Substitutions in a nanobody against a chemokine-like protein

The target is the chemokine interleukin-8-like domain-containing protein of Tachysurus vachellii.

Target sequence: MTEGLFIQQPRCKCTKTIPMKFPDHLIVKMEKFQPGPHCKNTEIIATVKLIKLFTRCLNPDDVQVQNALKRRNLV

Starting nanobody, numbered sequentially along the chain: QVQLVESGGGLVRTGGSLRLSCAASGSVNEFFLFKWYRQAPGLQREWIATIVKSSNTDYASSVEGRFTGSRENEETVYLYLNNLEPEDTAVYYCEVLDIEPYEDYWGQGTQVTVSS

Predicted structure:
């Protein structure tokens, strides 16, 4: 038990996701991360340009998110 | 507790102009974007504009070229309605998308009436 507490366990990049409530053309960067040893979830991370830049995890099940991935050949 | 107020509606003749205002305030003061919708009696609500900033505004084809959106600051946007036609008669609603929490807020609407 003690040695297990010392091991740093990898975690998903996303703790929460949001639906896409903004126009697709505001996305300046979109990345799709496949499930792997460190995270069992598909993770979709978008950088969006409004007044300033923000980066958010998008809900993979959101229809608008899937459409945005398709437009970028990330499906 | 975001508070969102539209104003500037009124009665105008065909060919006239109005400026609508949407002011958002509250305990959250980082807003993603503003949208304008309108709803004529007996019809479904229609999206007409999305405003990020003055140089970054999207319009529905029904109003493009006649309506112009602008953003004065992080909390206030305008919609300039030009060359108004009777078909533009509707209640105009503003919606704001807050950045945190990630939620939408709506105003009560402002009436625009265009007479012949």
């Amino acid at each position: 038990m003690t040695e297990g507490l010392f091991i740093q366990q990898p975690r998903c990049k996303c703790t929460k996701t949001i639906p896409m409530k903004f126009p697709d053309h505001l996305i300046v960067k979109m990345e799709k991360f496949q499930p792997g040893p460190h995270c069992k979830n598909t993770e979709i991370i978008a950088t969006v340009k409004l007044i300033k830049l923000f980066t958010r995890c998008l809900n993979p099940d959101d229809v608008q998110v899937q459409n945005a991935l398709k437009r970028r050949n990330l499906v | 507790q975001v508070q969102l107020v539209e104003s500037g509606g009124g009665l105008v003749r065909t060919g006239g102009s109005l400026r609508l205002s949407c002011a958002a305030s509250g305990s959250v003061n980082e807003f993603f974007l503003f949208k304008w919708y309108r709803q004529a009696p007996g019809l479904q609500r229609e999206w007409i504009a999305t405003i990020v900033k003055s140089s970054n505004t999207d319009y529905a084809s029904s109003v493009e070229g006649r309506f112009t959106g602008s953003r004065e600051n992080e909390e206030t946007v305008y919609l300039y309605l030009n060359n108004l036609e009777p078909e533009d008669t509707a209640v105009y609603y503003c919606e704001v998308l807050d950045i945190e929490p990630y939620e939408d807020y709506w105003g009560q609407g402002t009436q625009v009436t265009v007479s012949s």

Every structure and every effect on binding described here is a computed prediction, and none has been measured.

1. Suppose we drop Asn29Ser, in CDR1, from the panel. Would we miss a better predicted binder? No, predicted binding declines. Neither asparagine nor serine makes steady contact with the target. Elsewhere, the binder's Phe31 picks up target Phe54 and its Asp58 picks up target Pro23, so the contacts do not explain the decline. The starting design remains the current lead.

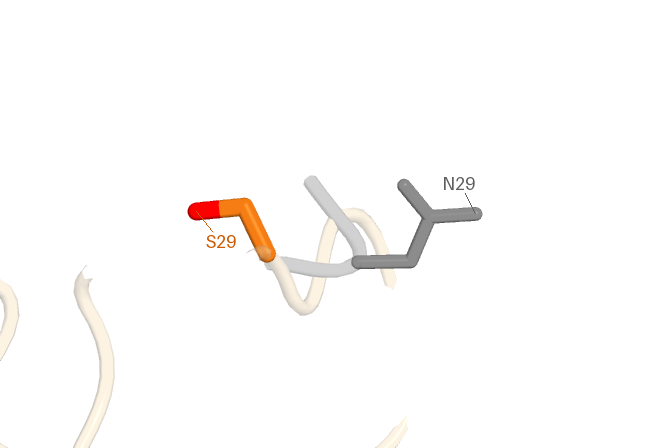
Asn29Ser, with the old binder laid onto the new pose, shows the old side chain in gray and the new in orange, while target residues, blue in these close-ups, are too distant to appear. Here and below, any dashes link polar atoms that lie close in one sampled model; the text counts only contacts that most of the models share.

2. Is the CDR3 mutant Ile99Phe expected to bind less well than the current lead? No, it is expected to bind better. Isoleucine rests against only the target's Phe54. Phenylalanine also reaches Phe22, Val48 and Leu50, and its backbone forms a hydrogen bond with target Arg56. The larger, flat ring probably fills a hydrophobic patch that isoleucine leaves mostly uncovered. This mutant becomes the current lead.

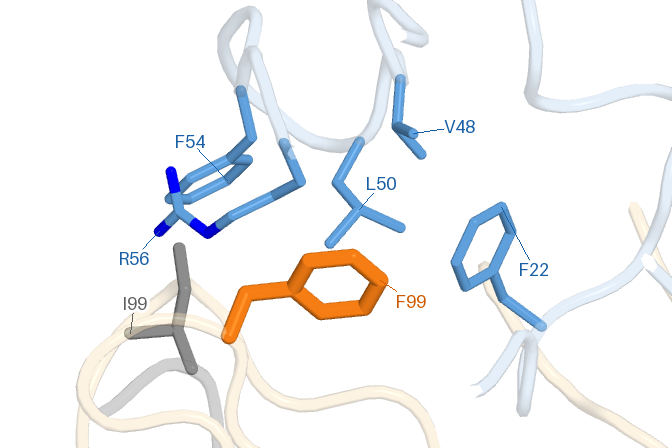
Ile99Phe is shown with target Phe22, Val48, Leu50, Phe54 and Arg56.

3. Is Asp58Val in CDR2 with Tyr102Val in CDR3 a predicted upgrade or downgrade? A large downgrade, and no reliable bound arrangement emerges. In the current lead, Asp58 hydrogen-bonds to target His25, while Tyr102 lies against target Ile18, Pro19 and Lys21 and hydrogen-bonds to the backbone of the last two. A valine side chain can form none of those bonds, though we cannot divide the blame between the substitutions.

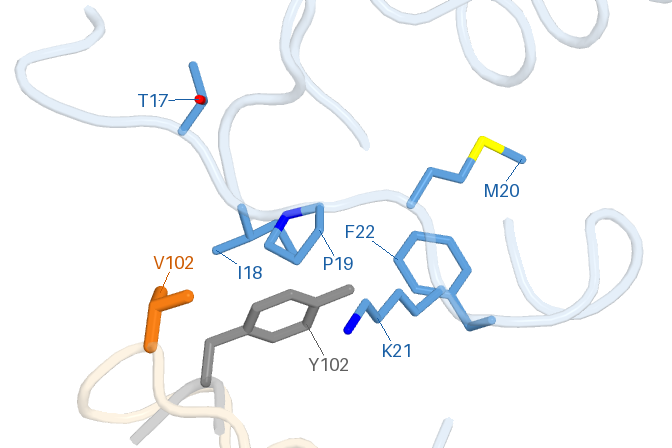
Tyr102Val is shown with the target stretch from Thr17 to Phe22.

4. With Leu97Phe and Tyr102Leu, both in CDR3, is the binder expected to hold on as well as before? No, it is expected to hold on less well. Residue 97 leans on target Lys21 either way. Leu102 keeps target Ile18 and touches Arg56, but gives up Pro19, Lys21 and the hydrogen bonds to their backbone. That loss is a plausible cause, although the substitutions are not separated here.

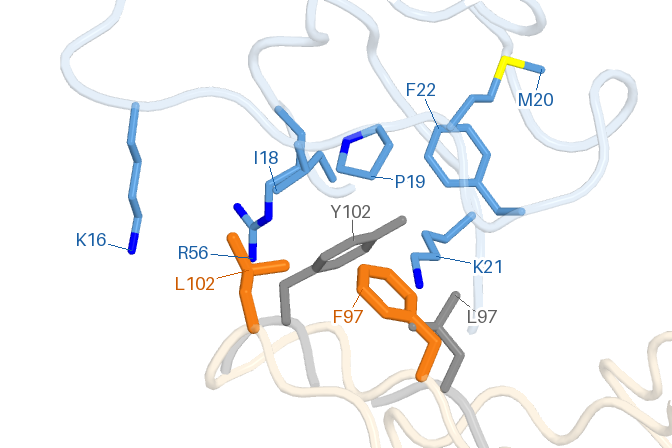
Tyr102Leu and Leu97Phe are shown with target residues including Ile18, Pro19, Lys21 and Arg56.

5. Is Phe99Leu predicted to bind worse than the current lead? Yes, far worse. Leucine retains target Leu50 and Phe54 but loses Phe22, Val48 and the backbone hydrogen bond to Arg56. Being hydrophobic is apparently not enough: the side chain also seems to need the reach to span this patch.

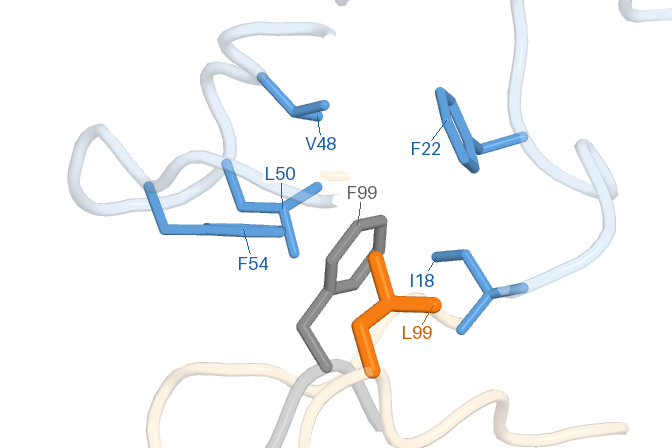
Phe99Leu is shown with target Ile18, Phe22, Val48, Leu50 and Phe54.

6. Does Phe99Gly enhance predicted binding? No, it reduces it sharply, and the complex can no longer be modelled with confidence. Glycine has no side chain to replace the ring against target Phe22, Val48, Leu50 and Phe54. It may also loosen CDR3. Phe99 stays.

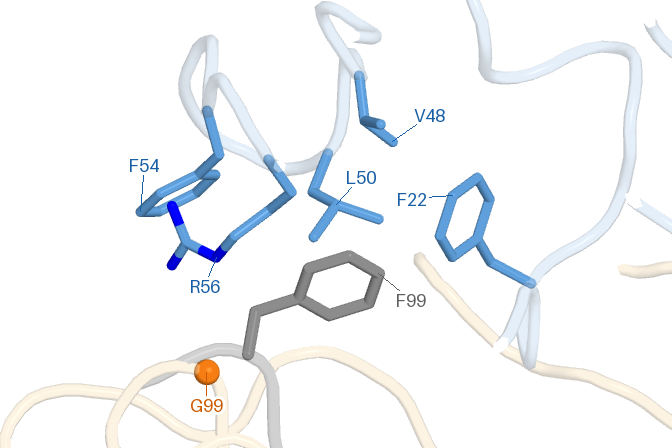
Phe99Gly is shown with target Phe22, Val48, Leu50, Phe54 and Arg56.

7. If we set aside Leu33Phe in CDR1 with Tyr102Phe, would we miss a better predicted binder? No, predicted binding falls steeply. Phe33 settles against target Phe22 and Leu50, which leucine only grazes, and the binder's Glu95 gains a salt bridge with target Lys21. Phe102, however, keeps only Ile18 and Pro19, and the hydrogen bonds to the target backbone vanish. This suggests that tyrosine's hydroxyl matters, though extra bulk at 33 could also contribute.

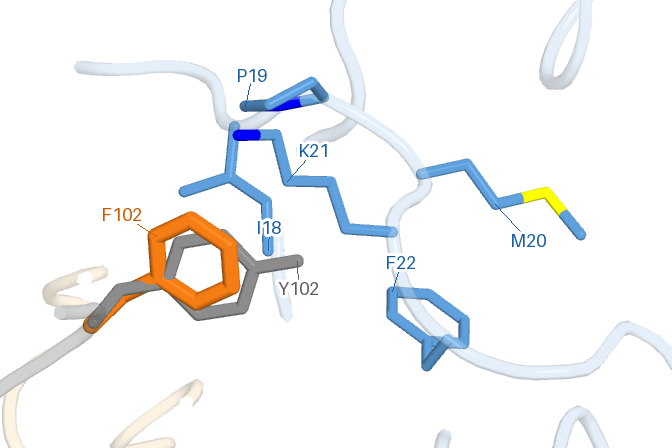
Tyr102Phe is shown with the target stretch from Ile18 to Phe22.

8. Is weaker binding predicted for Asn56His in CDR2? No, comparable binding is predicted. Asparagine just brushes target His25 and Leu26, whereas histidine presses against His25 and hydrogen-bonds to it. Meanwhile the binder's Val52 loses target Leu50, which may offset the gain. The current lead keeps Asn56.

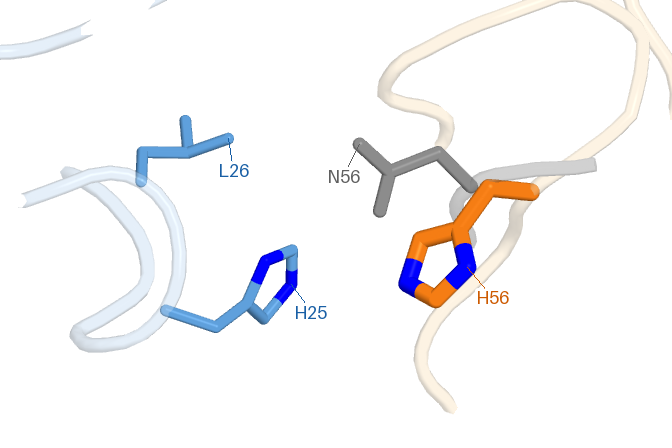
Asn56His is shown with target His25 and Leu26.

9. Is the CDR3 pair Phe99Met and Glu100Asn a predicted upgrade or downgrade? Neither; it is a sideways move. Methionine loses target Val48 but preserves Phe22, Leu50, Phe54 and the backbone hydrogen bond to Arg56. Its long, flexible chain may mimic the ring better than branched leucine does. Asn100 still touches target Arg56, without glutamate's salt bridge. The pair is not carried forward.

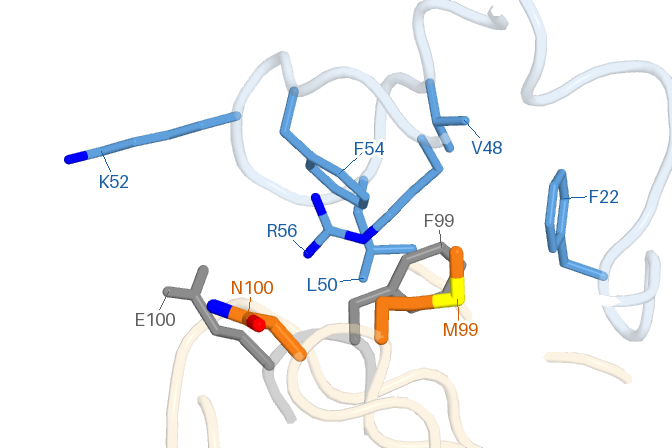
Phe99Met and Glu100Asn are shown with target residues including Phe22, Leu50, Phe54 and Arg56.

10. With Lys53Gly in CDR2, is the binder expected to hold on as well as before? Yes, and even better. Lysine has no steady target contact, and glycine only skims target Leu50. Elsewhere, the binder's framework Arg71 gains target Ile51 and Phe99 gains packing against target Arg56, while binder Thr50 loses target Pro23. The benefit is probably indirect, perhaps from a freer loop or one less positive charge near a lysine-rich surface. This mutant becomes the current lead.

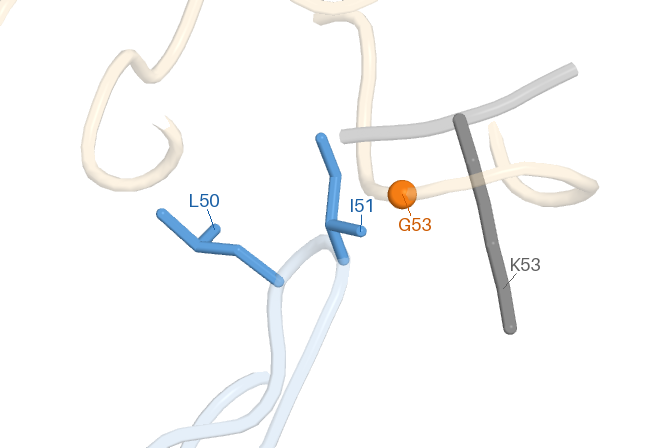
Lys53Gly is shown with target Leu50 and Ile51, with the old binder laid onto the new pose.

11. Is Phe31Tyr, in CDR1, predicted to bind worse than the current lead? No, it comes out about equivalent. Either ring rests on target Phe54, and the added hydroxyl finds no new partner. The aromatic contact seems to be what counts, and Phe31 stays.

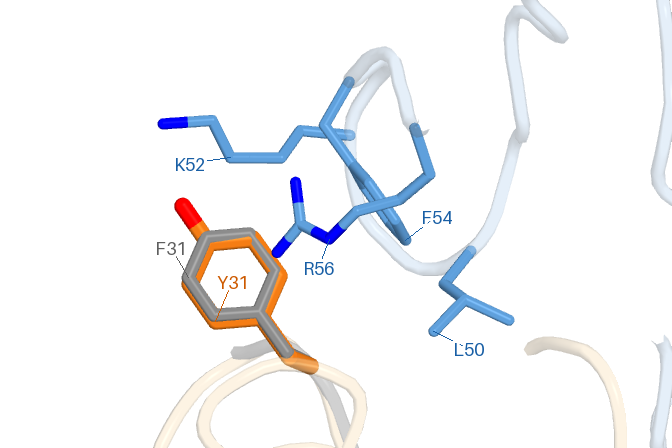
Phe31Tyr is shown with target Leu50, Lys52, Phe54 and Arg56.

12. Does Phe32Tyr in CDR1, together with Phe99Met, enhance predicted binding? No, it reduces it. Residue 32 scarcely meets target Leu50 in either form. Methionine keeps target Phe22, Phe54 and the backbone hydrogen bond, but loses the ring's packing against Ile18, Val48, Leu50 and Arg56. It covers less of the patch than in mutant 9, which may explain the different result, though its partner substitution and the current lead also differ.

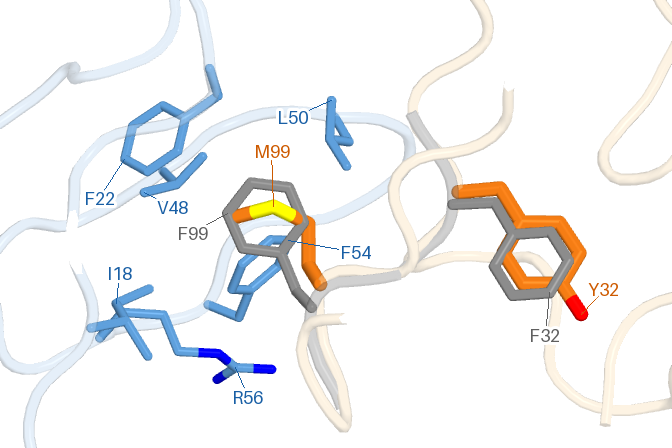
Phe99Met and Phe32Tyr are shown with target residues including Ile18, Phe22, Val48, Leu50 and Phe54.

13. Would leaving Tyr102Ile off the panel cost us a better predicted binder? No, predicted binding drops a long way. Isoleucine still touches target Ile18 and Pro19, but loses Lys21 and both backbone partners for hydrogen bonding. The binder's Leu33 and Leu97 also slip off target Leu26 and Phe22, respectively. This substitution stands alone, so it shows that Tyr102 matters in the model, probably by combining packing with polar anchoring.

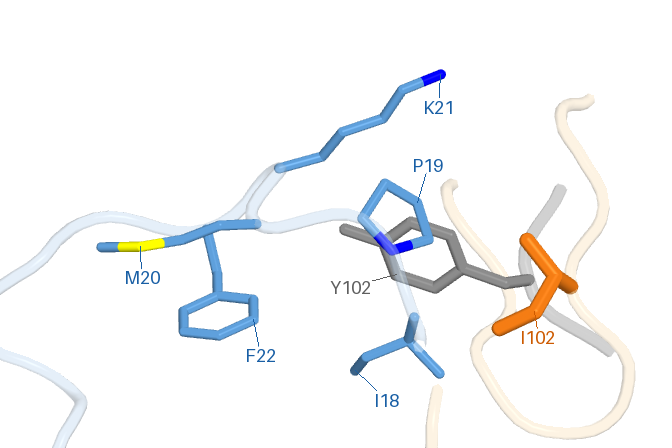
Tyr102Ile is shown with target Ile18, Pro19, Met20, Lys21 and Phe22.

14. Is Glu30Trp in CDR1 with Tyr102Glu expected to bind less well than the current lead? Yes, much weaker binding is predicted, with no trustworthy placement on the target. Tryptophan cannot reproduce Glu30's salt bridge with target Lys52. Glutamate at 102 lacks both the ring that covers target Ile18 and Pro19 and the hydroxyl that can donate a hydrogen bond. Either loss could contribute.

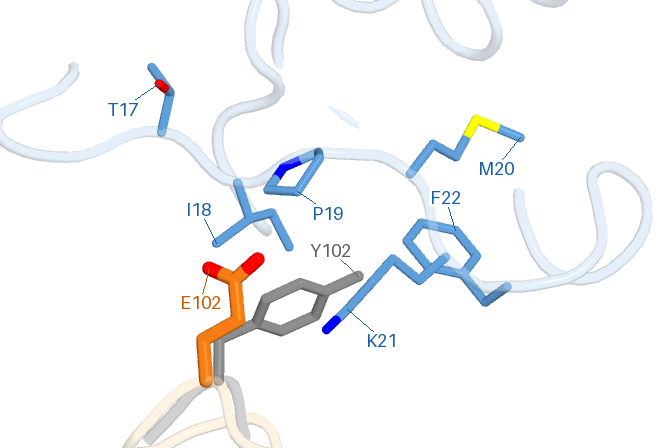
Tyr102Glu is shown with target Thr17 through Phe22, with the mutant laid onto the earlier design's pose.

15. Is Phe31Asn a predicted upgrade or downgrade? A downgrade. Asparagine still touches target Phe54, but a small polar amide is probably a poorer partner for that ring than phenylalanine or tyrosine. The binder's Leu97 also loses target Phe22, and Phe99 its packing against target Arg56, although binder Thr50 regains target Pro23.

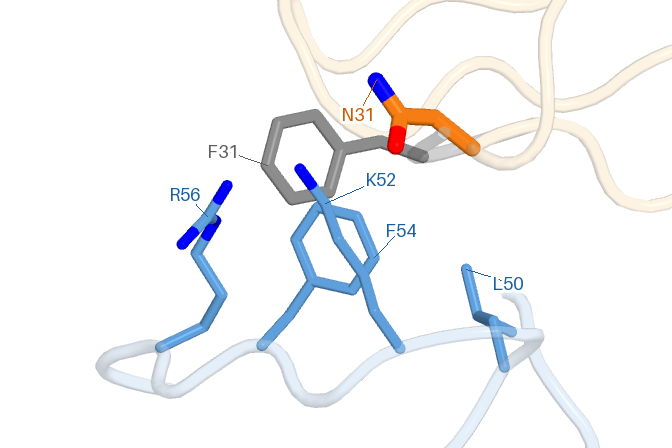
Phe31Asn is shown with target Leu50, Lys52, Phe54 and Arg56.

16. With Phe32Tyr and the CDR3 substitution Asp104Ser, is the binder expected to hold on as well as before? Yes, and better still. Tyr32, like phenylalanine, only grazes target Leu50. Ser104 gives up aspartate's salt bridge with target Lys21 and makes no steady contact. Elsewhere, binder Thr50 gains target Pro23 and binder Leu97 loses target Phe22. These contacts do not explain the improvement, and neither substitution can be credited alone. Both enter the current lead.

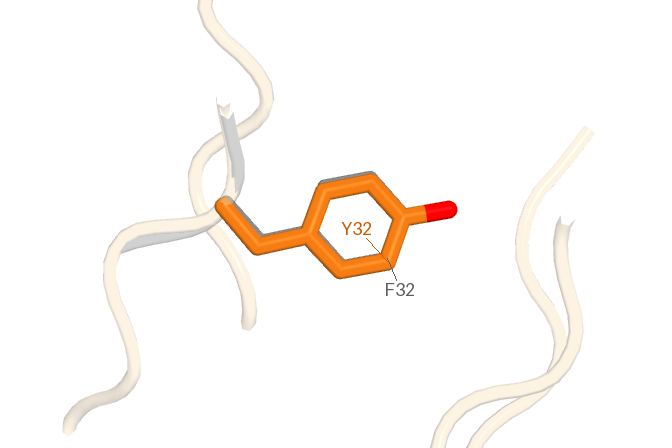
Phe32Tyr is shown with no target residue near enough to be drawn.

17. Is Tyr102Leu on its own predicted to bind worse than the current lead? Yes, far worse, and the model finds no convincing complex. Leucine cannot supply tyrosine's hydrogen bonds to the backbone of target Pro19 and Lys21, which probably help hold CDR3 in place. The decline is milder in mutant 4, where Leu102 comes with Phe97 in an earlier design, but the direction agrees.

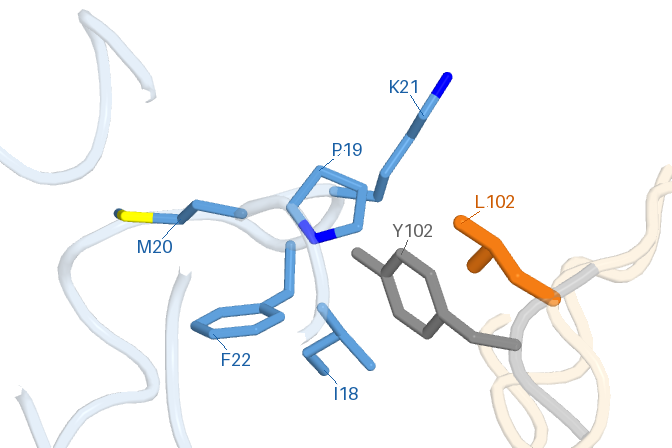
Tyr102Leu is shown with target Ile18 through Phe22.

18. Does Asn56Leu enhance predicted binding? No, it leaves it essentially unaltered. Leucine, like asparagine, makes only glancing contact with target His25. Since histidine also makes little difference, this position appears to be a tolerant one at the rim of the interface. Asn56 stays.

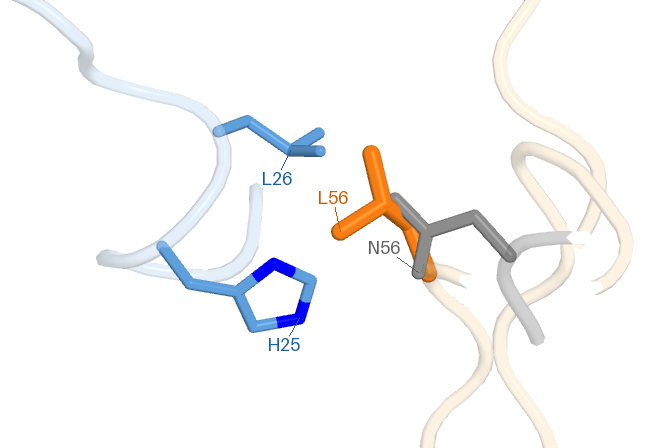
Asn56Leu is shown with target His25 and Leu26.

19. Suppose we drop Asp58Arg with Phe99Arg. Would we miss a better predicted binder? No, predicted binding declines greatly. Arg58 loses aspartate's hold on target His25. Arg99 keeps target Leu50, Phe54 and the backbone hydrogen bond, but abandons Ile18, Phe22 and Val48 and brings a positive charge close to target Arg56. The binder's Glu30 also trades its salt bridge with target Lys52 for other nearby contacts. Repulsion and lost packing are likely causes, but each substitution's share is unknown.

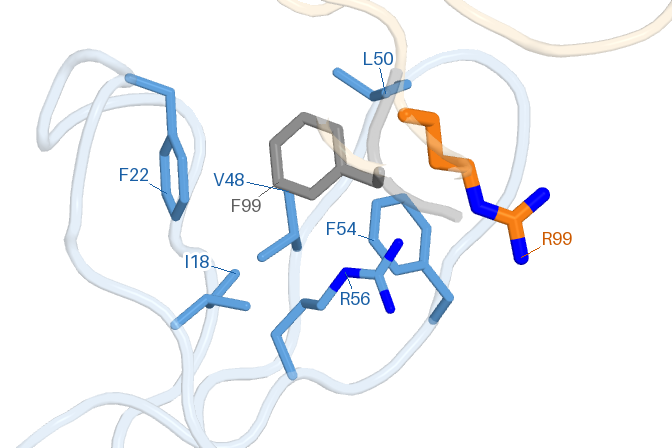
Phe99Arg is shown with target Ile18, Phe22, Val48, Leu50, Phe54 and Arg56.

The best design overall is mutant 16, which carries Phe32Tyr, Lys53Gly, Ile99Phe and Asp104Ser. It is predicted to bind far better than the starting nanobody, through a confidently modelled interface.

Final sequence: QVQLVESGGGLVRTGGSLRLSCAASGSVNEFYLFKWYRQAPGLQREWIATIVGSSNTDYASSVEGRFTGSRENEETVYLYLNNLEPEDTAVYYCEVLDFEPYESYWGQGTQVTVSS

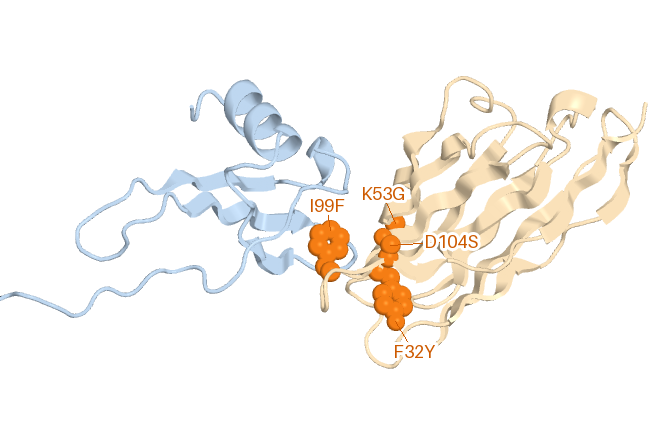
The whole final complex is shown with the target in pale blue, the binder in pale orange and the side chains that differ from the start as orange spheres.

What, then, does this target want? The predictions chiefly favor two aromatic anchors in CDR3. Position 99 needs a large hydrophobic side chain spanning target Ile18, Phe22, Val48, Leu50 and Phe54. Phenylalanine serves best, and methionine is an inconsistent substitute. Position 102 calls for tyrosine, which combines packing with hydrogen bonds to the backbone of target Pro19 and Lys21; every mutant replacing it fares worse.

Around these anchors, the predictions favor an aromatic ring at binder position 31 against target Phe54, and glycine over lysine at 53. The final model also places binder Leu33 and Val52 against target Leu26, and pairs Glu30 with target Lys52, Asp58 with target His25, and Glu100 with target Lys16 and Arg56, though none of these contacts is tested alone. Binder position 56 is tolerant, and the salt bridge from 104 is dispensable, at least alongside Tyr32.

The predictions argue against shrinking residue 99, placing a positive charge there beside target Arg56, putting a small polar residue at 31, or giving up Tyr102.